# A minibinder at the methionine loop of a Pseudomonas response regulator

A methionine, set in a loop beside a leucine and an aspartate, marked the site on this target, a response regulatory domain-containing protein from Pseudomonas. The binder was a 64-residue helical miniprotein. All complexes described here were modeled, and all binding outcomes were predicted from those models rather than measured.

Target sequence, possibly one domain of the protein: MKPRSLDIQRQILVLEDDPRQRELLTEILTEQGLNVVAVASSDDALAHMDTRGSDTKLVIADVNVPGMLDGLAFAQLAAASWPTVPFIIISGYIDQDLAILPRRAAFLPKPWGVDDLCQLVENLLPRR

Starting binder: MKPLTKSERRERRRFLRRVILRAFERLGVRDPIKAFREMVRGYREGWTEDEIIEYLERRYPRRQ

Predicted complex (target, then binder):
Amino acid sequence: MKPRSLDIQRQILVLEDDPRQRELLTEILTEQGLNVVAVASSDDALAHMDTRGSDTKLVIADVNVPGMLDGLAFAQLAAASWPTVPFIIISGYIDQDLAILPRRAAFLPKPWGVDDLCQLVENLLPRR
Amino acid sequence: MKPLTKSERRERRRFLRRVILRAFERLGVRDPIKAFREMVRGYREGWTEDEIIEYLERRYPRRQ
């Protein structure tokens, strides 16, 4: 029998390499009562999803991050294995490739506001 | 192990992004890290995008 891993935890993966923005995102989401795991590279994000993807309820990814993949390519790869996980893609530039987002994804352009971020999280995060 | 230049990292990133966009929605991948490692290996061995995609499609056939 496996322990219940996340019956009350609403784990959010944040992929953002700028430590100030990563801290800000973490603070905002934690104040909303969410459990945040923040990573600085797409390689660390993939490793997290490989071990904790079934516990992850939402991914927020900046497109411009270090690693072998940018954040959009990471999201495409992760969505292939976790198709029910929603994504918020943060970008300072609108790219034609953003039209090929994962099935459950939304775009948040920079500069983003706290209210816009929180609204997208509310819209995408699974609820009962 | 040799550090890649800035230009070589950009080329690798673009190459891997194209493979993902062309192929991964069609794959029956249950282990995305394994498939990702296979893509990287093919790139390092000099395979073209088409060769990598054909390999991945045979290895991870989509089943309906």
């Amino acid at each position: 029998m496996k322990p219940r891993s996340l019956d009350i935890q609403r784990q959010i993966l944040v992929l953002e390499d700028d430590p100030r923005q990563r801290e800000l995102l973490t603070e905002i989401l934690t104040e909303q009562g969410l459990n945040v795991v923040a990573v600085a590279s797409s390689d660390d994000a993939l490793a997290h999803m490989d071990t904790r993807g079934s516990d992850t309820k939402l991914v927020i990814a900046d497109v411009n991050v270090p690693g072998m993949l940018d954040g959009l390519a990471f999201a495409q790869l992760a969505a292939a294995s976790w198709p029910t996980v929603p994504f918020i893609i943060i970008s300072g530039y609108i790219d034609q490739d953003l039209a090929i987002l994962p099935r459950r994804a939304a775009f948040l352009p920079k500069p983003w506001g706290v209210d816009d971020l929180c609204q997208l999280v509310e819209n995408l995060l699974p609820r009962r | 192990m040799k550090p890649l230049t800035k230009s070589e990292r950009r080329e690798r990133r673009r190459f891997l992004r194209r493979v993902i966009l062309r192929a991964f929605e069609r794959l029956g991948v249950r282990d995305p890290i394994k498939a990702f490692r296979e893509m990287v290996r093919g790139y390092r061995e000099g395979w073209t995008e088409d060769e990598i995609i054909e390999y991945l499609e045979r290895r991870y056939p989509r089943r309906q």

Initially, binder helix 1 ran along the target loop from V65 to D70 and on to target Q76 and L77. Binder helix 2 met target M68, L69 and L77 and extended to L46, D50, S81 and W82.

## The contact faces of helices 1 and 2

The first trial, V40→A, gave a poorer predicted binder than the starting design. Binder V40, in helix 2, had packed against target M68, and the alanine variant could not be placed on the target with confidence. Losing the valine's branches probably left the methionine less well covered.

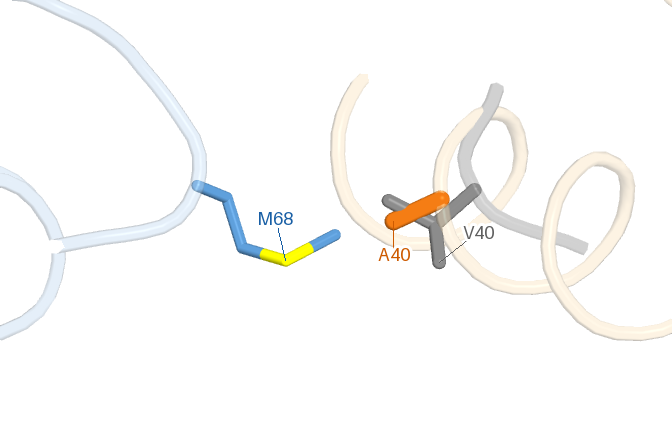
V40→A beside target M68, with the old side chain in gray, the new one in orange and target residues in blue. Here and below, any dashes link polar atoms that lie close in one sampled model; the description keeps to bonds found in a majority of the models.

R12→M with L21→S also made a poorer predicted binder. In helix 1, R12 had lain against target M68 and L21 against target Q76. One mutation removed a charge and the other a hydrophobic side chain, but with no reliable model of the complex, their effects could not be separated.

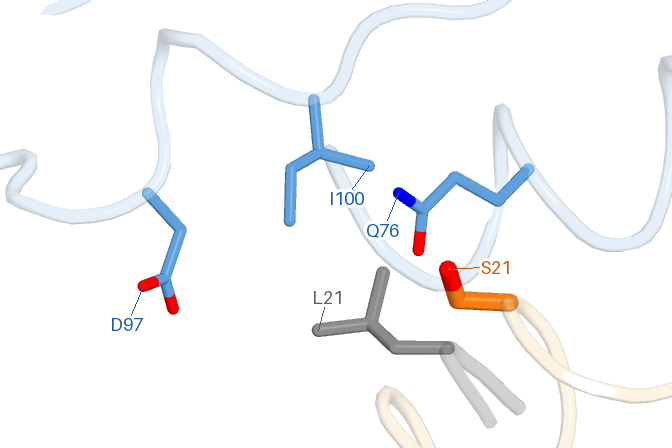
L21→S with target Q76, D97 and I100.

Combining R13→F, L21→M and R30→H produced a poorer predicted binder, again of uncertain placement. Binder R13 had hydrogen-bonded to the backbone of target V65 and G67, which a phenylalanine side chain cannot do. That was a plausible cause, although L21 had touched target Q76 and the loop residue R30 had grazed target S81.

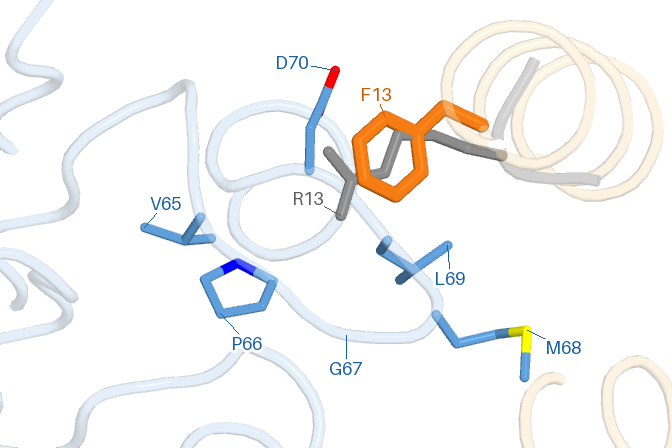
R13→F beside the target loop from V65 to D70.

D31→Y, I33→E and V40→Q together yielded a far poorer predicted binder, with no dependable binding orientation. The tyrosine removed a binder charge near the like-charged target D50, but the glutamate introduced another where I33 had packed on target L46 and D50. The glutamine put a polar group at the contact with target M68. Either of the last two could have been costly.

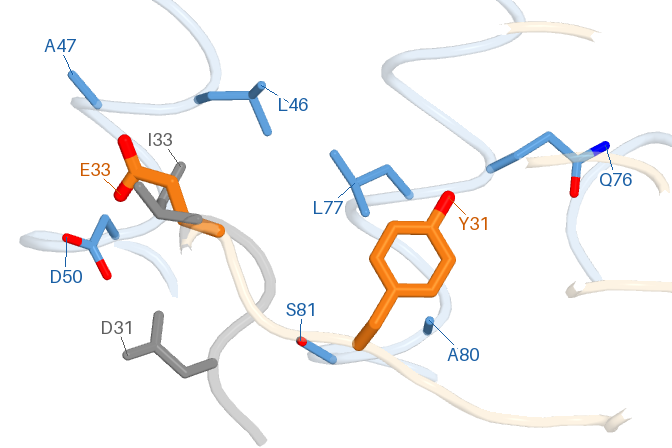
I33→E and D31→Y, overlaid on the earlier pose, near target L46, D50, L77 and S81.

## Helix 1 against the loop and its adjoining helix

With I20→L, the design became a better predicted binder, and the mutation was carried forward. The isoleucine had touched only target L69, whereas the leucine also reached A73 and L77, suggesting that its branching suited this hydrophobic patch. Elsewhere, binder R37 gained a salt bridge to target D50, binder D31 no longer sat close to that aspartate, and binder R17 lost its salt bridge to target D70.

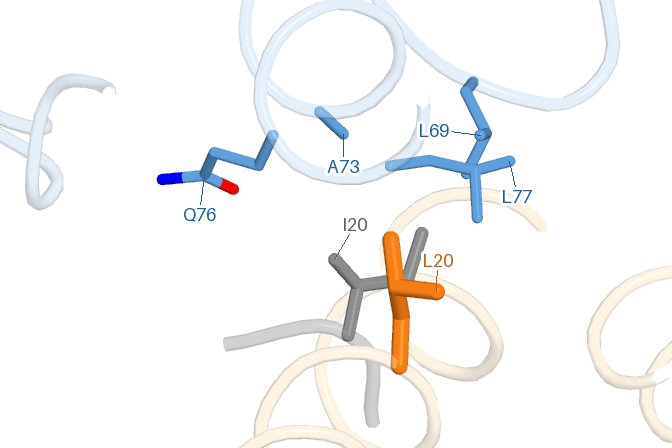
I20→L among target L69, A73, Q76 and L77.

R12→L, made on this new background, gave a far poorer predicted binder whose position on the target was unresolved. Leucine would ordinarily suit a neighbor such as target M68, so the arginine's packing there did not by itself explain the loss. Its length or charge may have mattered.

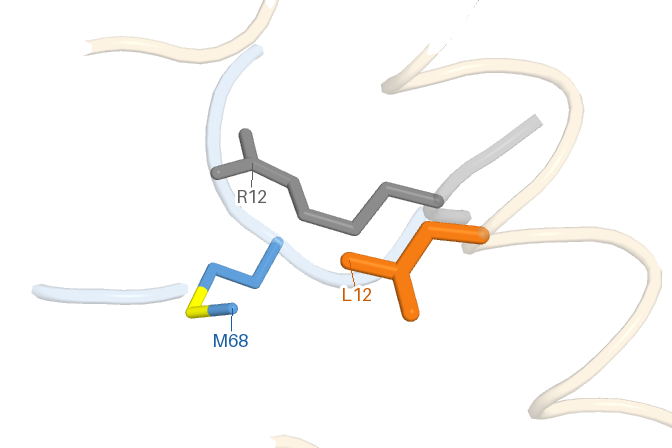
R12→L next to target M68.

The R12→G variant was likewise a far poorer predicted binder than the best design so far, and had no convincing bound model. Glycine removed the side chain that had rested on target M68, and may also have loosened helix 1.

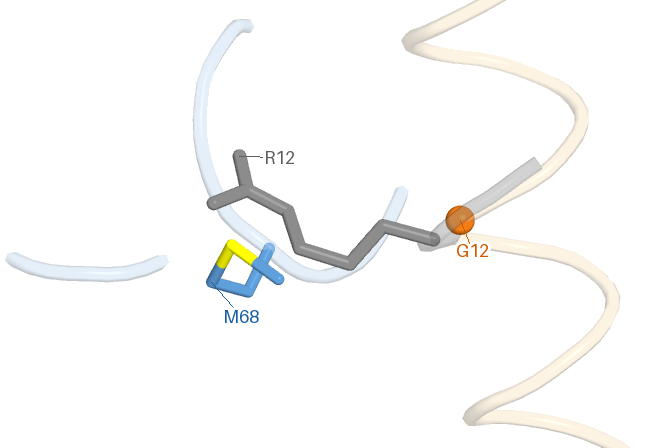
R12→G next to target M68.

R17→Q made a better predicted binder and was retained alongside L20. The arginine, in helix 1, had formed a salt bridge with target D97. The shorter, neutral glutamine instead packed on target L69 and A73 and hydrogen-bonded to the backbone of D70, while binder R13 and F36 gained contact with target M68. A close fit to the loop appeared to be worth more than the outlying ion pair.

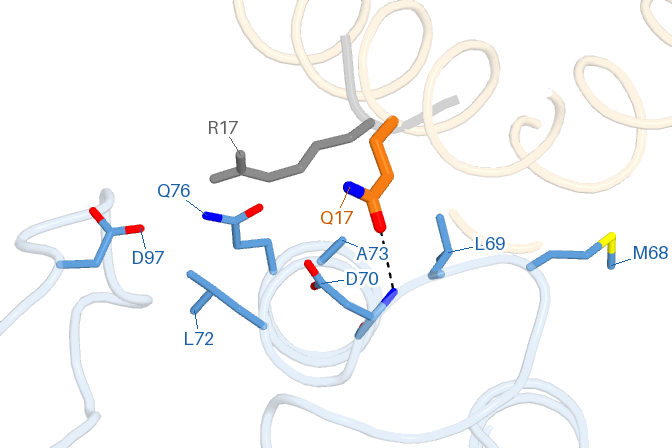
R17→Q with target M68, L69, D70, A73 and D97.

## The end of helix 2 and the C-terminal tail

V40→A was tried again, now with L20 and Q17 present, and the result was a poorer predicted binder. This time the complex could be modeled, and the alanine still touched target M68. Both trials of this mutation were consistent with a single methyl group covering the methionine less fully than valine did.

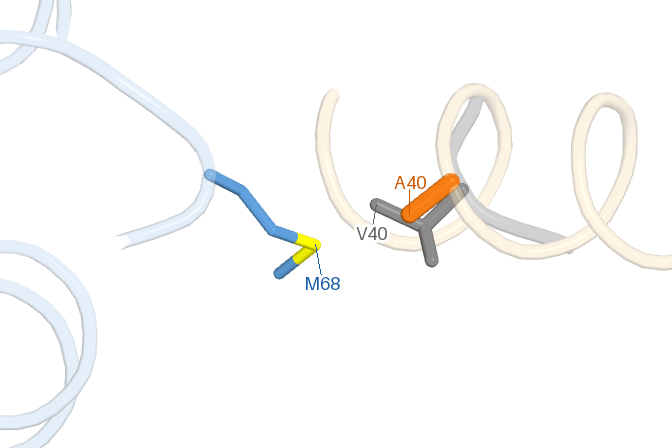
V40→A beside target M68.

R63→P left the design an equally good predicted binder, to a close approximation, and was not adopted. Neither residue made a lasting contact with the target from this position in the binder's tail.

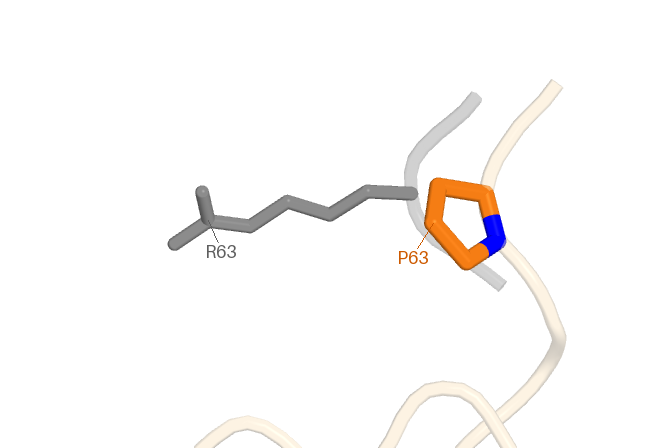
R63→P, with no target residue close enough to be drawn.

The nearby P61→A also gave a comparable predicted binder and was set aside. Both proline and alanine stayed clear of the target. Binder I33 picked up a contact with target W82, without evident benefit.

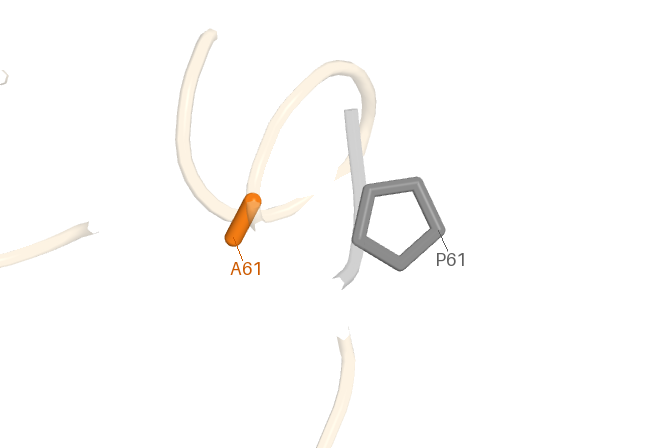
P61→A, with no target residue within drawing range.

## Around the loop backbone and the target aspartates

Q17→E turned the best design so far into a far poorer predicted binder. The glutamate kept the hydrogen bond to the backbone of target D70 and the contact with A73, but placed a negative charge near the D70 carboxylate. Its packing on target L69 disappeared, as did that of binder F36 on target M68. Because glutamine and glutamate are nearly identical in shape, charge repulsion was the likeliest explanation.

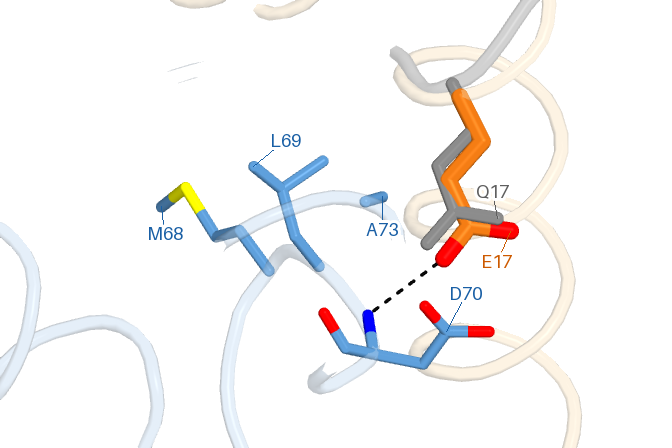
Q17→E with target M68, L69, D70 and A73.

Pairing R13→Y with I33→F resulted in a far poorer predicted binder that could not be positioned reliably. Binder R13 had been donating hydrogen bonds to the backbone of target V65, G67 and L69, a pattern that tyrosine's lone hydroxyl was unlikely to reproduce. Phenylalanine might also have crowded the space that I33 occupied among target L46, D50 and S81.

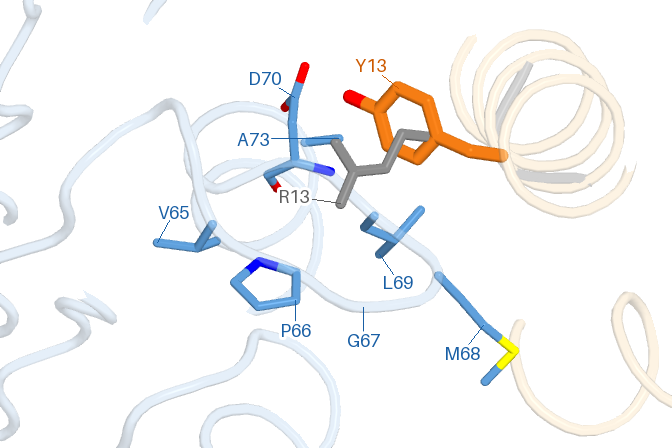
R13→Y, overlaid on the earlier pose, beside target V65 to D70 and A73.

R13→L alone was a far poorer predicted binder, also without a trustworthy complex. Leucine could in principle pack on target M68 and L69 as the arginine had, but its side chain offered the loop backbone no hydrogen bonds. The loss of the guanidinium group was common to all the variants at this position and probably underlay their results.

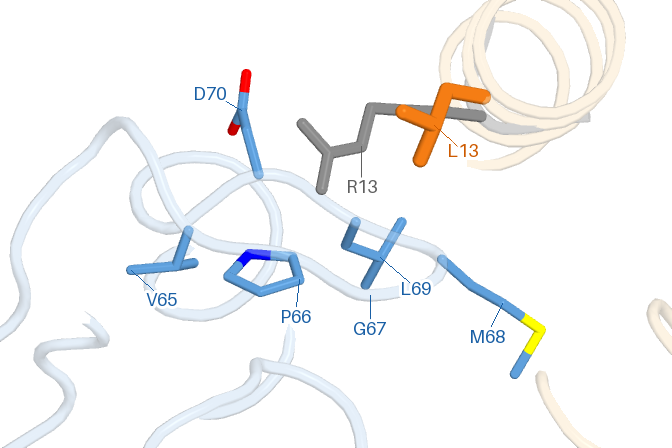
R13→L, overlaid on the earlier pose, beside the target loop from V65 to D70.

A trial of P32→E with R37→A gave a far poorer predicted binder and left the binding mode uncertain. In helix 2, P32 had sat against target A80 and S81, and R37 had paired with target D50. A charged side chain replaced a compact nonpolar one just as the salt bridge was removed, so neither mutation could be singled out.

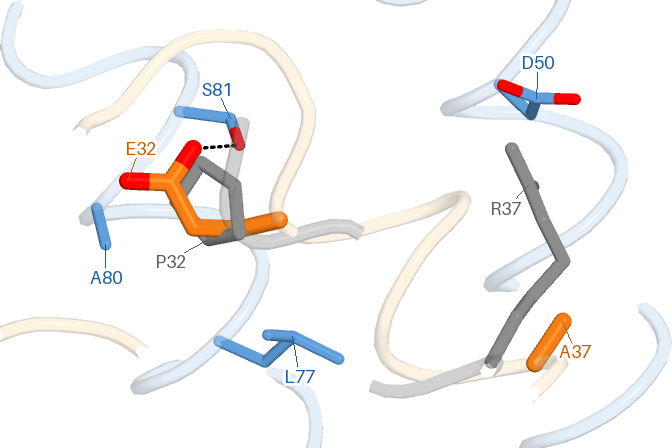
P32→E and R37→A with target D50, L77, A80 and S81.

## Helix 3 and the margins of the interface

I53→M with E57→A produced a better predicted binder, and both mutations were carried forward. These helix 3 positions had no persistent contact with the target before or after, so the contacts did not explain the gain. An effect on the binder's own fold was possible.

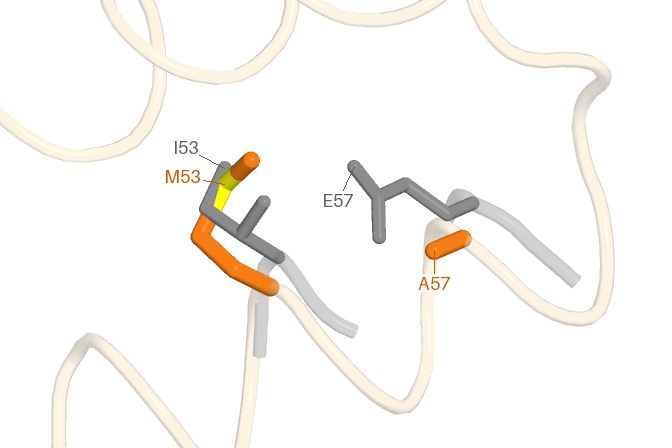
I53→M and E57→A, with no target residue near enough to be drawn.

R12→Q with P32→A was a far poorer predicted binder, for which no clear pose emerged. The mutations altered the binder's contacts with target M68 and with target A80 and S81, respectively. Since other replacements of R12 had been damaging on their own, the glutamine might have sufficed, leaving the role of the proline unsettled.

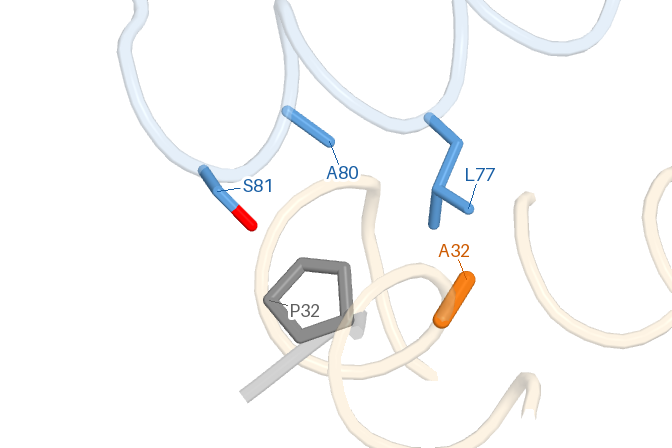
P32→A, overlaid on the earlier pose, near target L77, A80 and S81.

After R30→E, the design was much the same as a predicted binder, and the mutation was not kept. This binder loop position did not engage the target consistently with either residue, which probably explained why a charge reversal was tolerated.

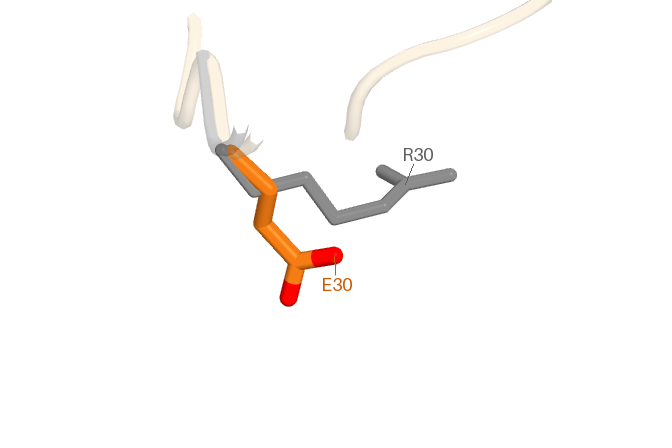
R30→E, with no target residue in range to be drawn.

F24→L, R26→E and R37→Y together gave a better predicted binder and were retained. In helix 1, F24 had packed on target L77 and A80, whereas the smaller leucine touched Q76, and binder I33 now reached target L77. In helix 2, Y37 gave up the salt bridge to target D50 and packed on target L46. Position 26 stayed away from the target. Rearranged hydrophobic packing may have accounted for the gain, but no mutation was tested alone.

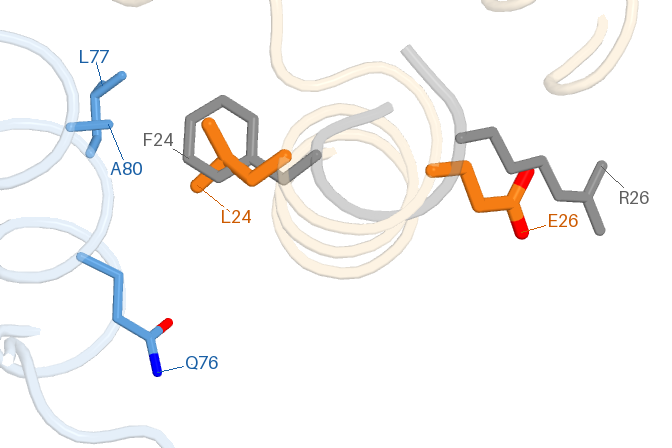
F24→L and R26→E with target Q76, L77 and A80.

## The complete interface

The best design overall carried R17→Q, I20→L, F24→L, R26→E, R37→Y, I53→M and E57→A. It was a far better predicted binder than the starting design, and its interface was modeled with confidence.

Final binder: MKPLTKSERRERRRFLQRVLLRALEELGVRDPIKAFYEMVRGYREGWTEDEIMEYLARRYPRRQ

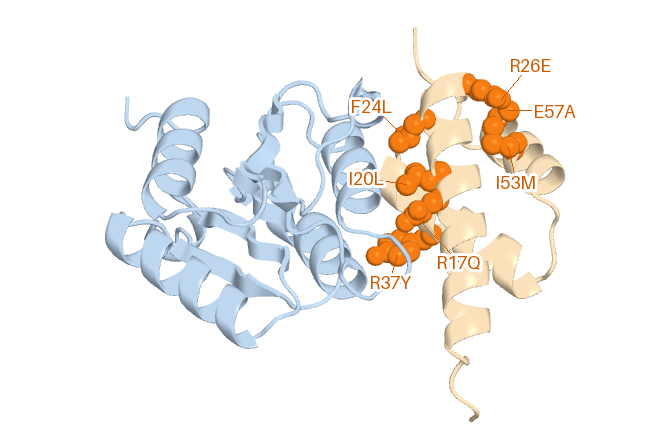
The whole final complex, with the target in pale blue, the binder in pale orange and side chains that differ from the start as orange spheres.

The predictions favored a binder that both surrounded target M68 and hydrogen-bonded to the backbone of its loop. Binder R12, R13, L16, F36 and V40 covered the methionine, although L16 and F36 were never varied. Arginine was preferred at 12, for reasons the contacts left open, and at 13, where it bonded to the backbone of target V65, G67 and L69. Position 17 was best served by a neutral glutamine reaching the backbone of target D70.

Beside the loop, the models favored nonpolar packing, with leucine at binder position 20 against target L69 and L77. Binder L24, P32, I33 and Y37 extended the interface to target Q76, A80, S81 and L46, though their support came only from combined mutations. The salt bridges to target D97 and D50 could be traded for other contacts. The predictions argued against replacing R12 or R13, shrinking V40, or placing a negative charge beside target D70.